# Reading a nanobody interface with a cytokinin phosphoribohydrolase

How does a binder grip a surface where an exposed strand runs among charged and hydrophobic side chains? Polar groups that give up water need new partners, while nonpolar groups need neighbours of matching shape. This site on cytokinin riboside 5'-monophosphate phosphoribohydrolase from Bacillota poses that problem to a nanobody.

Target sequence: MKICVFGAASKTIDEKYITPVEDMGEYLARHGHSLVFGAGSTGEMGAASRGFKRGGGIIHGVVPRFFKENLDEFVNWDCDEMTLTETMRERKGIMEDLADAFIITPGGAGTFEEFFEVLTLKQLGRHRKPIAIYNIDGYYDHMIDAINYSIKTDFIKANCSQLFKVFDETQFDEMIDYIENDDMGNLTVKDLK

Starting nanobody: EVQLLESGGGEVQPGGSLRLSCAASGFTFTDYGMSWYRQAPGKQREWVSTIAYDGFALYAESVKGRFTISRDNAKNTLYLQMSSLRAEDTAVYYCATTPKGVILKRAEGADYWGQGTLVTVKP

Folding the sequences together gives this model.
Amino acid sequence: MKICVFGAASKTIDEKYITPVEDMGEYLARHGHSLVFGAGSTGEMGAASRGFKRGGGIIHGVVPRFFKENLDEFVNWDCDEMTLTETMRERKGIMEDLADAFIITPGGAGTFEEFFEVLTLKQLGRHRKPIAIYNIDGYYDHMIDAINYSIKTDFIKANCSQLFKVFDETQFDEMIDYIENDDMGNLTVKDLK
Amino acid sequence: EVQLLESGGGEVQPGGSLRLSCAASGFTFTDYGMSWYRQAPGKQREWVSTIAYDGFALYAESVKGRFTISRDNAKNTLYLQMSSLRAEDTAVYYCATTPKGVILKRAEGADYWGQGTLVTVKP
């Protein structure tokens, strides 16, 4: 499967967030999966790509051309495959289209945006792909609480909780099983409105 | 109907220069990225360089600063200017197409291939 990994690019992230993502990447690669990501050379993106490379997996980076001019040092230009885009919107769309599944690792505002975009598209029936939140050290606890409150107050329909799953680092095997085997069952767009 | 024809290969001394050409026909040239690959005897085909429809180019680390890829969209022709040639550059050089905006460093993903042109750098 082509696994899209979203996550931070920051160099200063605590190693406790890095090591599980690097190990995840190696495991996925050794099990015949490939990586789709934003071509970041550091942080969680760097960890995922190092893991995939160590496991012998194919790495596909998606990056806007203008990063060559002003963010060149933060891009992994040594990906096995690359798609060059004109815009950030096009970059996200191509990553989403190429991917068979999504894993959300710890990250900032861009990672939050990416998660909610793929969640919203799934809610609207634009895809049926698995969405996993890798909640390392509880990093996403507050975001999950906000989602749960939005469900309680009916701003998000309760069935939308079935569109993604949350796993901590002790549930790694369950996360991989979900990614490889999820199919949404009989859930339809009408059930999600 | 798609045809890619490489030319310009030959023998050269170390430190010498060659210019490869690839004439393209049977498709809309500007709808595709164009790449050079090379295959040394007994080795797998490896990516050398890719140029997008508008001239944005990337290079393999082993050729950076020595090779320049270019394209003439009016003539449907791809070029590779090679300089400071080394014995390790000896290979059959292939041009290939990739989807617009896509760089495929793995040879398996390219859609159409030329027949190749041999470059020999003397010891």
């Amino acid at each position: 499967m082509k696994i899209c990994v979203f996550g931070a690019a920051s160099k200063t992230i605590d190693e406790k967030y890095i090591t599980p993502v690097e190990d995840m990447g190696e495991y996925l690669a050794r099990h015949g999966h490939s990586l789709v990501f934003g071509a970041g050379s550091t942080g969680e993106m760097g960890a995922a790509s190092r893991g995939f490379k160590r496991g012998g997996g194919i790495i596909h980076g998606v990056v806007p051309r203008f990063f060559k001019e002003n963010l060149d040092e933060f891009v992994n230009w040594d990906c096995d495959e690359m798609t060059l885009t004109e815009t950030m919107r096009e970059r996200k769309g191509i990553m989403e289209d190429l991917a068979d599944a999504f894993i959300i690792t710890p990250g900032g505002a861009g990672t939050f945006e990416e998660f909610f975009e793929v969640l919203t598209l799934k809610q609207l029936g634009r895809h049926r792909k698995p969405i996993a939140i890798y909640n390392i050290d509880g990093y996403y606890d507050h975001m999950i609480d906000a989602i749960n409150y939005s469900i309680k107050t009916d701003f998000i329909k309760a069935n939308c909780s079935q569109l993604f799953k949350v796993f901590d680092e002790t549930q790694f095997d369950e996360m991989i099983d979900y990614i490889e085997n999820d199919d949404m069952g009989n859930l339809t767009v009408k059930d999600l409105k | 109907e798609v045809q890619l024809l490489e030319s310009g290969g030959g023998e050269v001394q170390p430190g010498g220069s060659l210019r490869l050409s690839c004439a393209a026909s049977g498709f809309t040239f500007t709808d595709y990225g164009m790449s050079w690959y090379r295959q040394a005897p007994g080795k797998q085909r490896e990516w050398v360089s890719t140029i997008a429809y508008d001239g944005f180019a990337l290079y393999a680390e082993s050729v950076k600063g020595r090779f320049t890829i270019s394209r003439d969209n009016a003539k449907n022709t791809l070029y590779l200017q090679m300089s400071s040639l080394r014995a390790e550059d000896t290979a059959v050089y292939y041009c290939a197409t990739t989807p617009k905006g896509v760089i495929l460093k793995r040879a398996e993903g390219a859609d159409y291939w030329g027949q190749g042109t041999l470059v020999t750098v003397k010891p």

All structures and outcomes here are computed rather than measured, so real binding may differ.

Numbering is sequential along each chain and follows no antibody scheme. Target residues are labelled as such, and all others belong to the binder. Each variant is made from and compared with the baseline, the best design so far.

## R106L

Arg106 in CDR3 rests against target Ile58 and Asp80 and forms a salt bridge with target Glu81. Can the R106L variant out-bind the starting design?

Prediction: No, it roughly ties and is not kept. Leucine preserves the packing without the salt bridge, suggesting that this charge pair adds little.

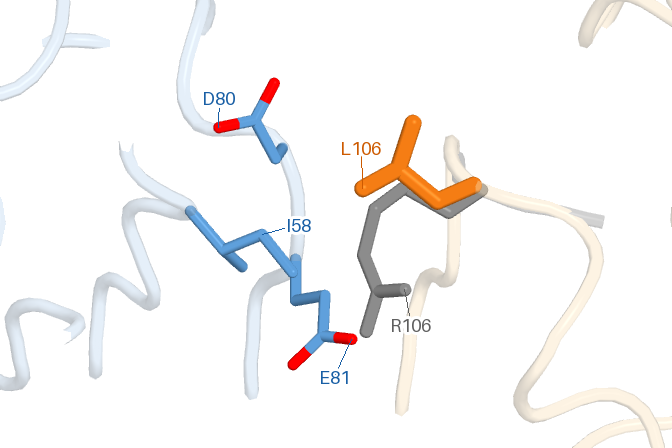
R106L beside target Ile58, Asp80 and Glu81, with the old side chain gray, the new one orange and target residues blue. These views use one predicted model apiece and draw its polar contacts as dashes; the description keeps to bonds found in a majority of the models.

## L104S

Leu104 in CDR3 lies against target Glu81. Does L104S tighten or loosen the modelled complex?

Prediction: It tightens the complex and joins the baseline. Serine only grazes target Asp80 and Glu81, so added contact does not explain the gain. A small polar group may suit this acidic patch better than leucine does.

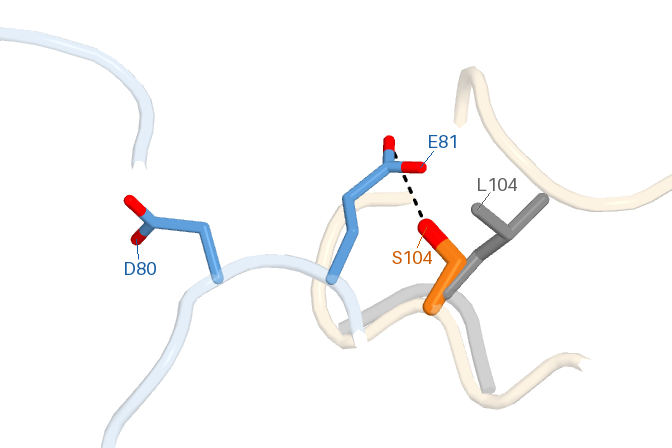
L104S beside target Asp80 and Glu81.

## F56L/L58K

In CDR2, Phe56 contacts target Lys68, Trp77 and Leu84, and Leu58 meets the same tryptophan. What does F56L/L58K do to binding?

Prediction: It greatly impairs computed binding, leaving no reliable pose. Removing a ring and adding a charge may disrupt a hydrophobic cluster, though neither substitution can be blamed alone.

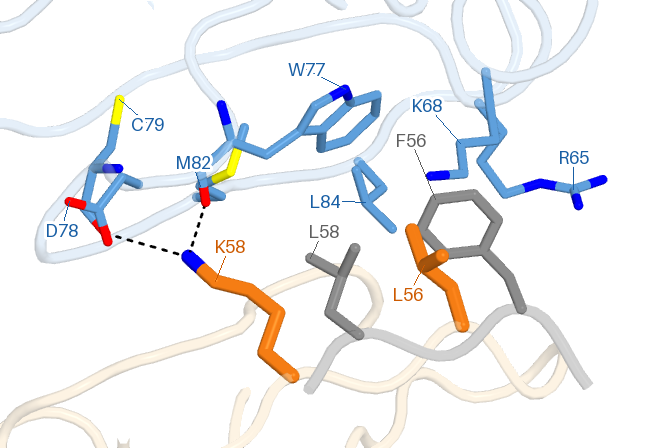
F56L/L58K with target residues including Lys68, Trp77 and Leu84.

## F56Y

F56Y adds a hydroxyl to the ring lying against target Lys68, Trp77 and Leu84. Can this variant out-bind the baseline?

Prediction: No, it falls short, and its placement is uncertain. The hydroxyl may lack room or a hydrogen-bond partner.

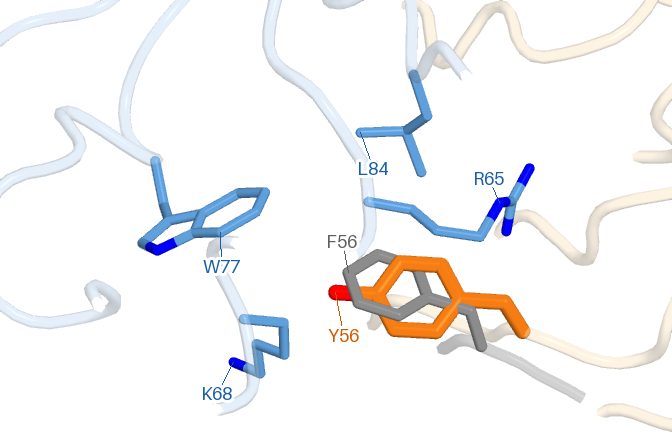
F56Y among target Arg65, Lys68, Trp77 and Leu84.

## S104R/K105Y

Ser104 skims target Asp80 and Glu81. Lys105 hydrogen-bonds to the backbone of target Trp77 and meets target Asp80 through packing and backbone pairing. Does S104R/K105Y tighten or loosen the modelled complex?

Prediction: It loosens the complex severely, and no dependable arrangement emerges. Tyrosine may fit poorly where lysine reaches into the target loop, but this pair alone cannot separate the two effects.

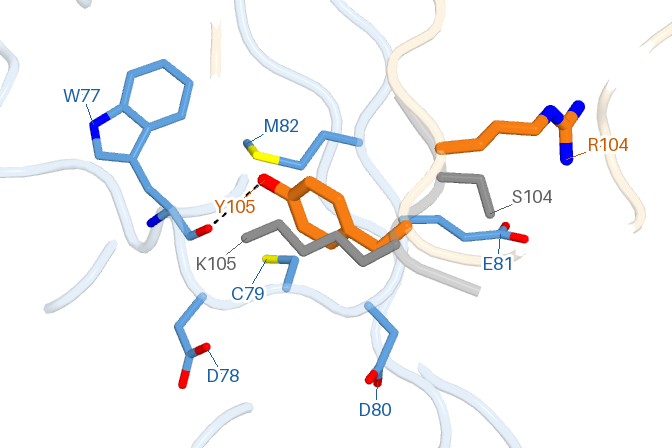
S104R/K105Y beside the target stretch from Trp77 to Met82.

## F56E

F56E puts a carboxylate where Phe56 meets target Lys68, Trp77 and Leu84. How does binding respond?

Prediction: Expected binding drops sharply, with no trustworthy pose. Any attraction to target Lys68 probably cannot repay the lost ring and the cost of burying a charge.

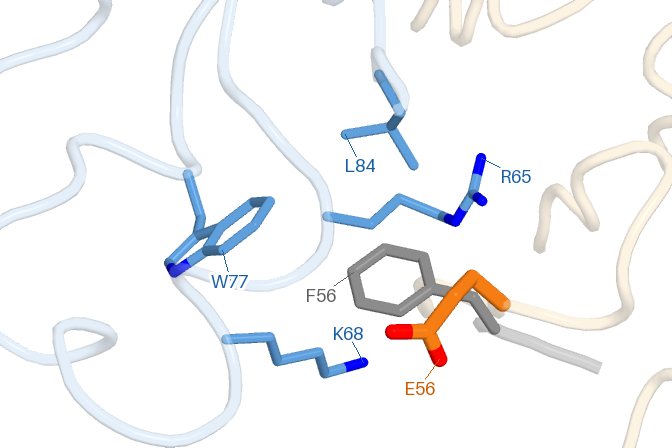
F56E among target Arg65, Lys68, Trp77 and Leu84.

## L58T

Leu58 leans on Trp77 in a target loop. Can the L58T variant outdo the baseline?

Prediction: No, it falls far short and cannot be placed with confidence. Threonine, shorter and more polar, probably covers the tryptophan poorly.

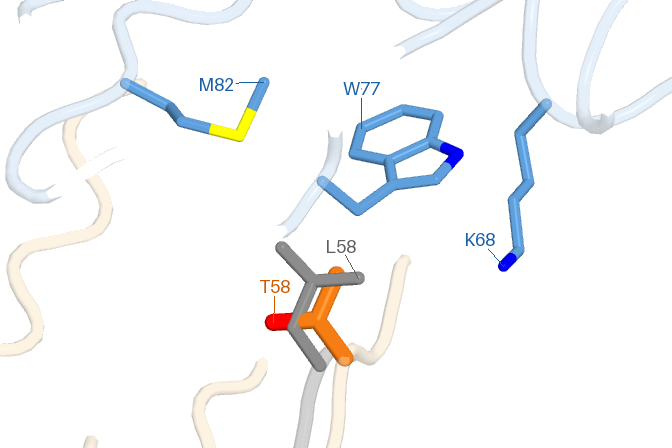
L58T near target Lys68, Trp77 and Met82.

## S104R

Ser104 makes only glancing contact with target Asp80 and Glu81. Does S104R alone tighten or loosen the modelled complex?

Prediction: Neither; it fares about the same, and serine stays. Arg104 packs against target Glu81 and forms a salt bridge with it, while Arg106 loses its own, so the changes may cancel. Val102 also gains contact with that glutamate. The tie implicates K105Y, alone or in combination, in the earlier loss.

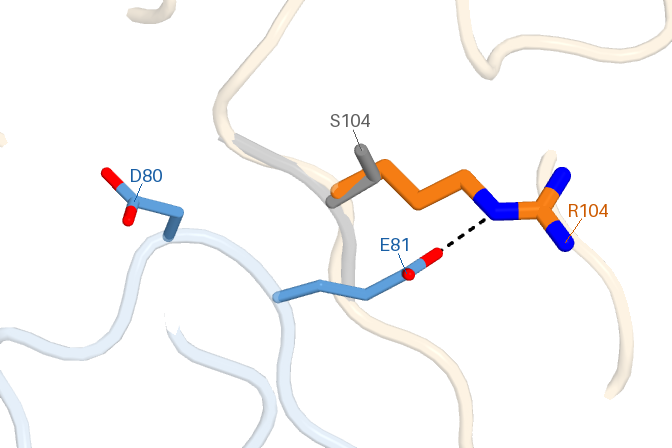
S104R beside target Asp80 and Glu81.

## G109F

Gly109 in CDR3 scarcely reaches target Glu81. What does G109F do to binding?

Prediction: It strongly impairs modelled binding and leaves the pose unresolved. So faint a contact does not explain the loss, but the loop may need glycine's flexibility or small size.

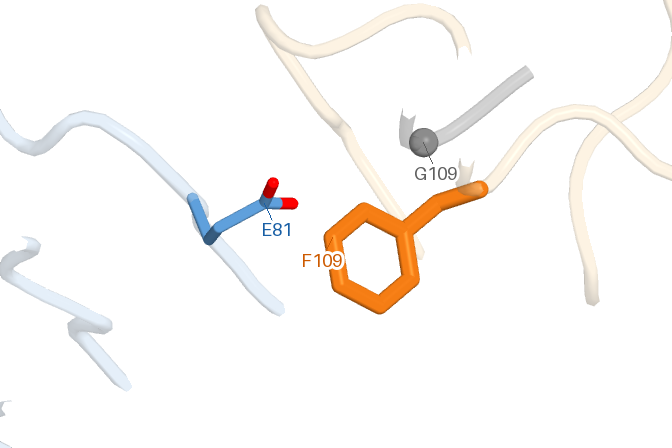
G109F near target Glu81.

## G101N/V102F

In CDR3, Gly101 pairs backbone to backbone with target Leu84, while Val102 brushes target Met82 and Thr83. Can the G101N/V102F variant out-bind the baseline?

Prediction: Yes, it is expected to, and both substitutions carry forward. Asn101 keeps the backbone bond, packs against target Leu84 and hydrogen-bonds to target Arg65. Phe102 lies on the target's strand residues His60 and Glu81. Elsewhere, Lys105 gains contact with target Cys79, and Tyr53 loses a hydrogen bond to target Glu86. Either substitution, or both, could supply the gain.

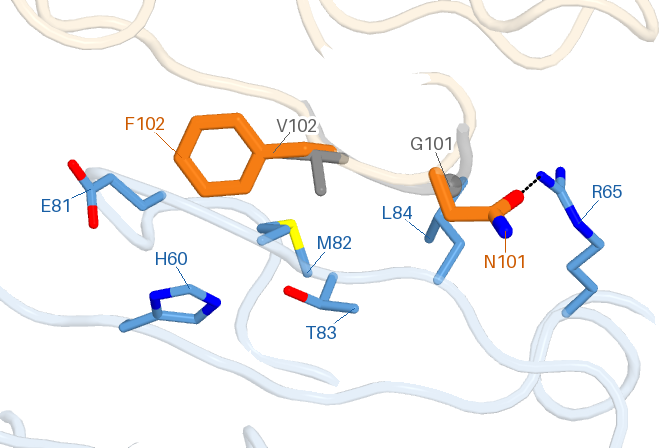
G101N/V102F with target residues including His60, Arg65, Glu81 and Leu84.

## S104R alongside Asn101 and Phe102

Ser104 still sits at the fringe of target Asp80 and Glu81. On this baseline, does S104R tighten or loosen the modelled complex?

Prediction: It loosens the complex. Arg104 forms a salt bridge with target Glu81 and Phe102 gains contact with target Met82, but Arg106 stops packing against target Asp80. With Phe102 nearby, arginine may be harder to accommodate than before.

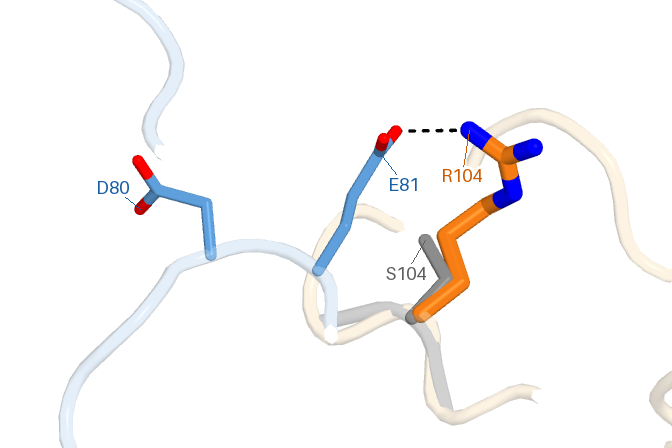
S104R with target Asp80 and Glu81.

## S104H

S104H places a ring where serine lightly touches target Asp80 and Glu81. What happens to binding?

Prediction: Computed binding weakens. Histidine touches those residues just as lightly, while Phe102 gains contact with target Met82 and Lys105 loses contact with target Cys79. The extra bulk may shift its neighbours without offering much in return.

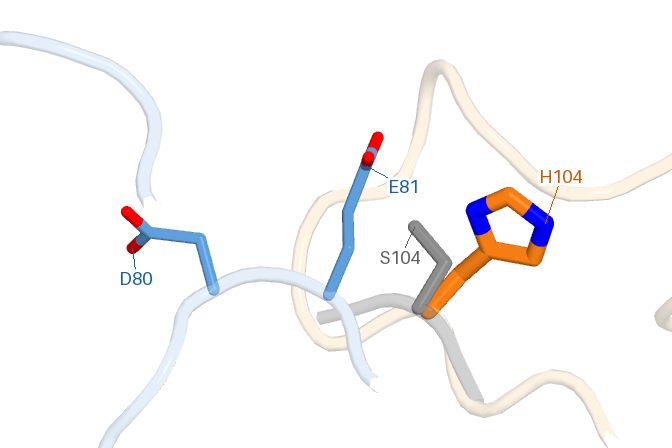
S104H beside target Asp80 and Glu81.

## N101F

Asn101 hydrogen-bonds to Arg65 on a target helix, and both packs and pairs backbones with target Leu84. Can the N101F variant surpass the baseline?

Prediction: No, it falls short. Phenylalanine retains only the backbone bond, suggesting that asparagine's compact, polar side chain contributes in its own right.

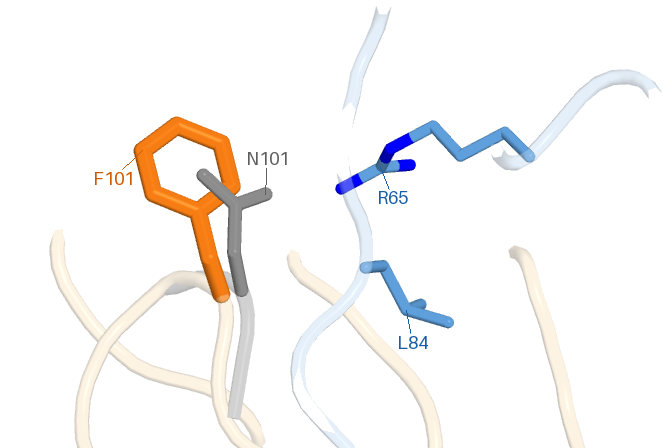
N101F beside target Arg65 and Leu84.

## A52L

Ala52 in CDR2 hardly reaches target Arg65 and Leu84. Does A52L tighten or loosen the modelled complex?

Prediction: It tightens the complex and enters the baseline. Leu52 settles against target Leu84, and this hydrophobic contact apparently outweighs the packing that Lys105 loses with target Cys79 and Asp80.

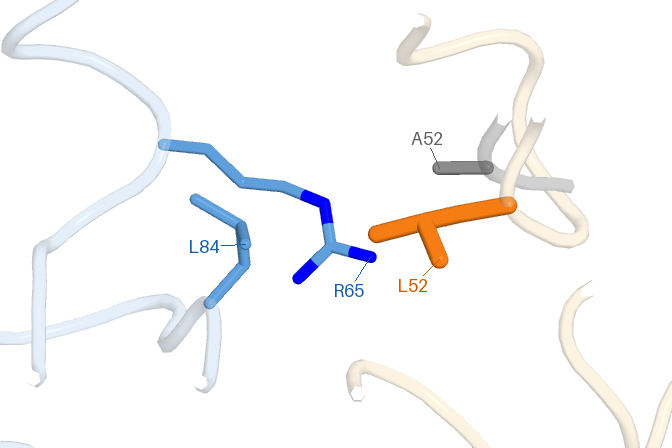
A52L beside target Arg65 and Leu84.

## L52G

Leu52 now rests on target Leu84. What does removing its side chain with L52G do to binding?

Prediction: It impairs expected binding. Glycine makes no lasting contact with the target, supporting the idea that nonpolar reach matters here.

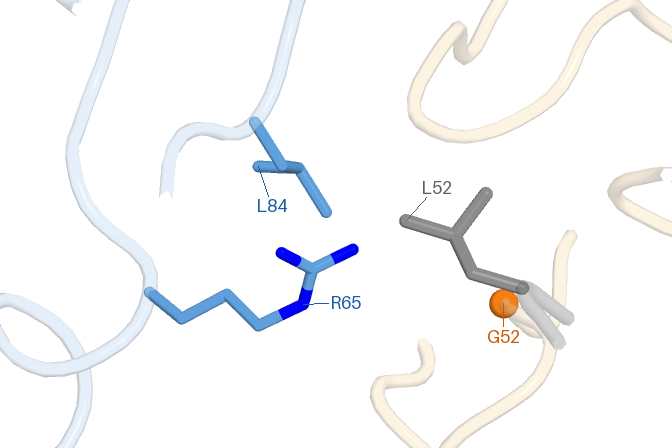
L52G beside target Arg65 and Leu84.

## I103K

Ile103 in CDR3 pairs with the backbone of target Met82 and packs against target Leu84. Can the I103K variant out-bind the baseline?

Prediction: No, it falls short. Lysine keeps the pairing, packs against target Met82 and hydrogen-bonds to the backbones of target Trp77 and Cys79, but leaves target Leu84. Lys105 moves its hydrogen bond from target Trp77 to target Asp78 and adds a salt bridge there. Asn101 loses its bond to target Arg65, and Arg106 its packing with target Asp80. The new polar contacts seem not to repay those displaced.

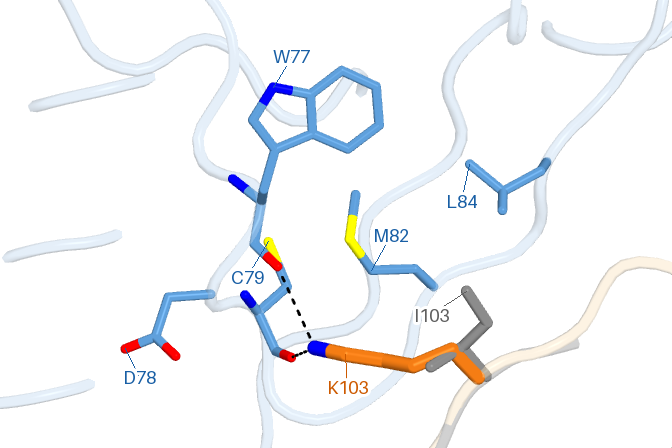
I103K with target residues including Trp77, Cys79, Met82 and Leu84.

## F102A/K105M

Phe102 covers target His60 and Glu81, while Lys105 hydrogen-bonds to the backbones of target Trp77 and Asp80. Does F102A/K105M tighten or loosen the modelled complex?

Prediction: It loosens the complex greatly. Ala102 merely brushes target Met82. Met105 keeps the backbone pairing with target Asp80 and packs there, but loses the bond to target Trp77. Ser104 gains a hydrogen bond to target Glu81. The missing ring, the missing amine or both may be responsible.

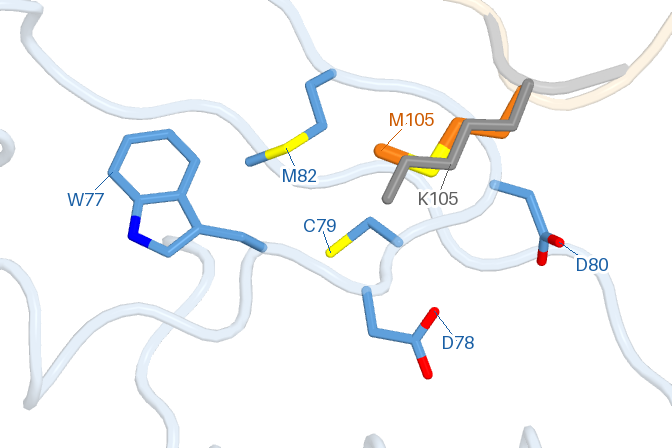
K105M with target residues including Trp77 and Asp80.

## The design carrying A52L/G101N/V102F/L104S

The best design overall is the one established by A52L. It has a confidently modelled interface and is predicted to bind far better than the start.

Final sequence: EVQLLESGGGEVQPGGSLRLSCAASGFTFTDYGMSWYRQAPGKQREWVSTILYDGFALYAESVKGRFTISRDNAKNTLYLQMSSLRAEDTAVYYCATTPKNFISKRAEGADYWGQGTLVTVKP

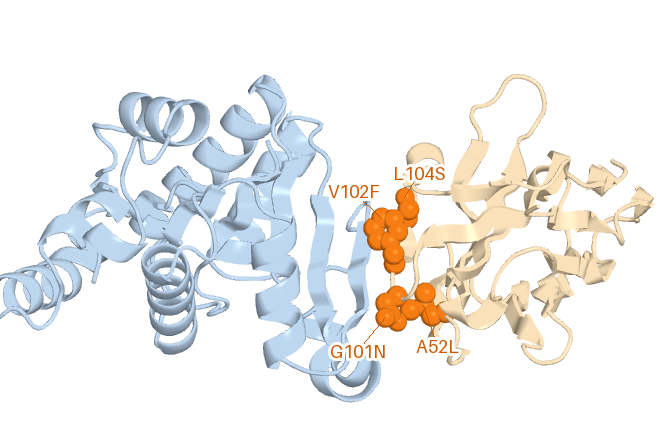
The whole final complex, with the target pale blue, the binder pale orange and side chains that differ from the start as orange spheres.

## What this target wants from a binder

The predictions favor a CDR3 whose backbone pairs with target Asp80, Met82 and Leu84. Along it, they favor polar Asn101 facing target Arg65, hydrophobic Ile103 on target Leu84 and a small serine at 104. Aromatic Phe102 over target His60 and the Lys105 amine at the target Trp77 backbone also appear useful, although their evidence comes from paired substitutions.

In CDR2, the predictions favor nonpolar Leu52, Phe56 and Leu58, which together cover target Trp77 and Leu84. Asp54 keeps a salt bridge with target Arg65 but lies near the like charge of target Glu86, and its value is untested. The Arg106 salt bridge appears dispensable in the starting design.

The changes to avoid are added polarity at 56 or 58, glycine at 52, phenylalanine at 101 or 109, lysine at 103 and bulk at 104, which at best ties with serine. In these models, a new salt bridge is no reason to give up well-fitted packing.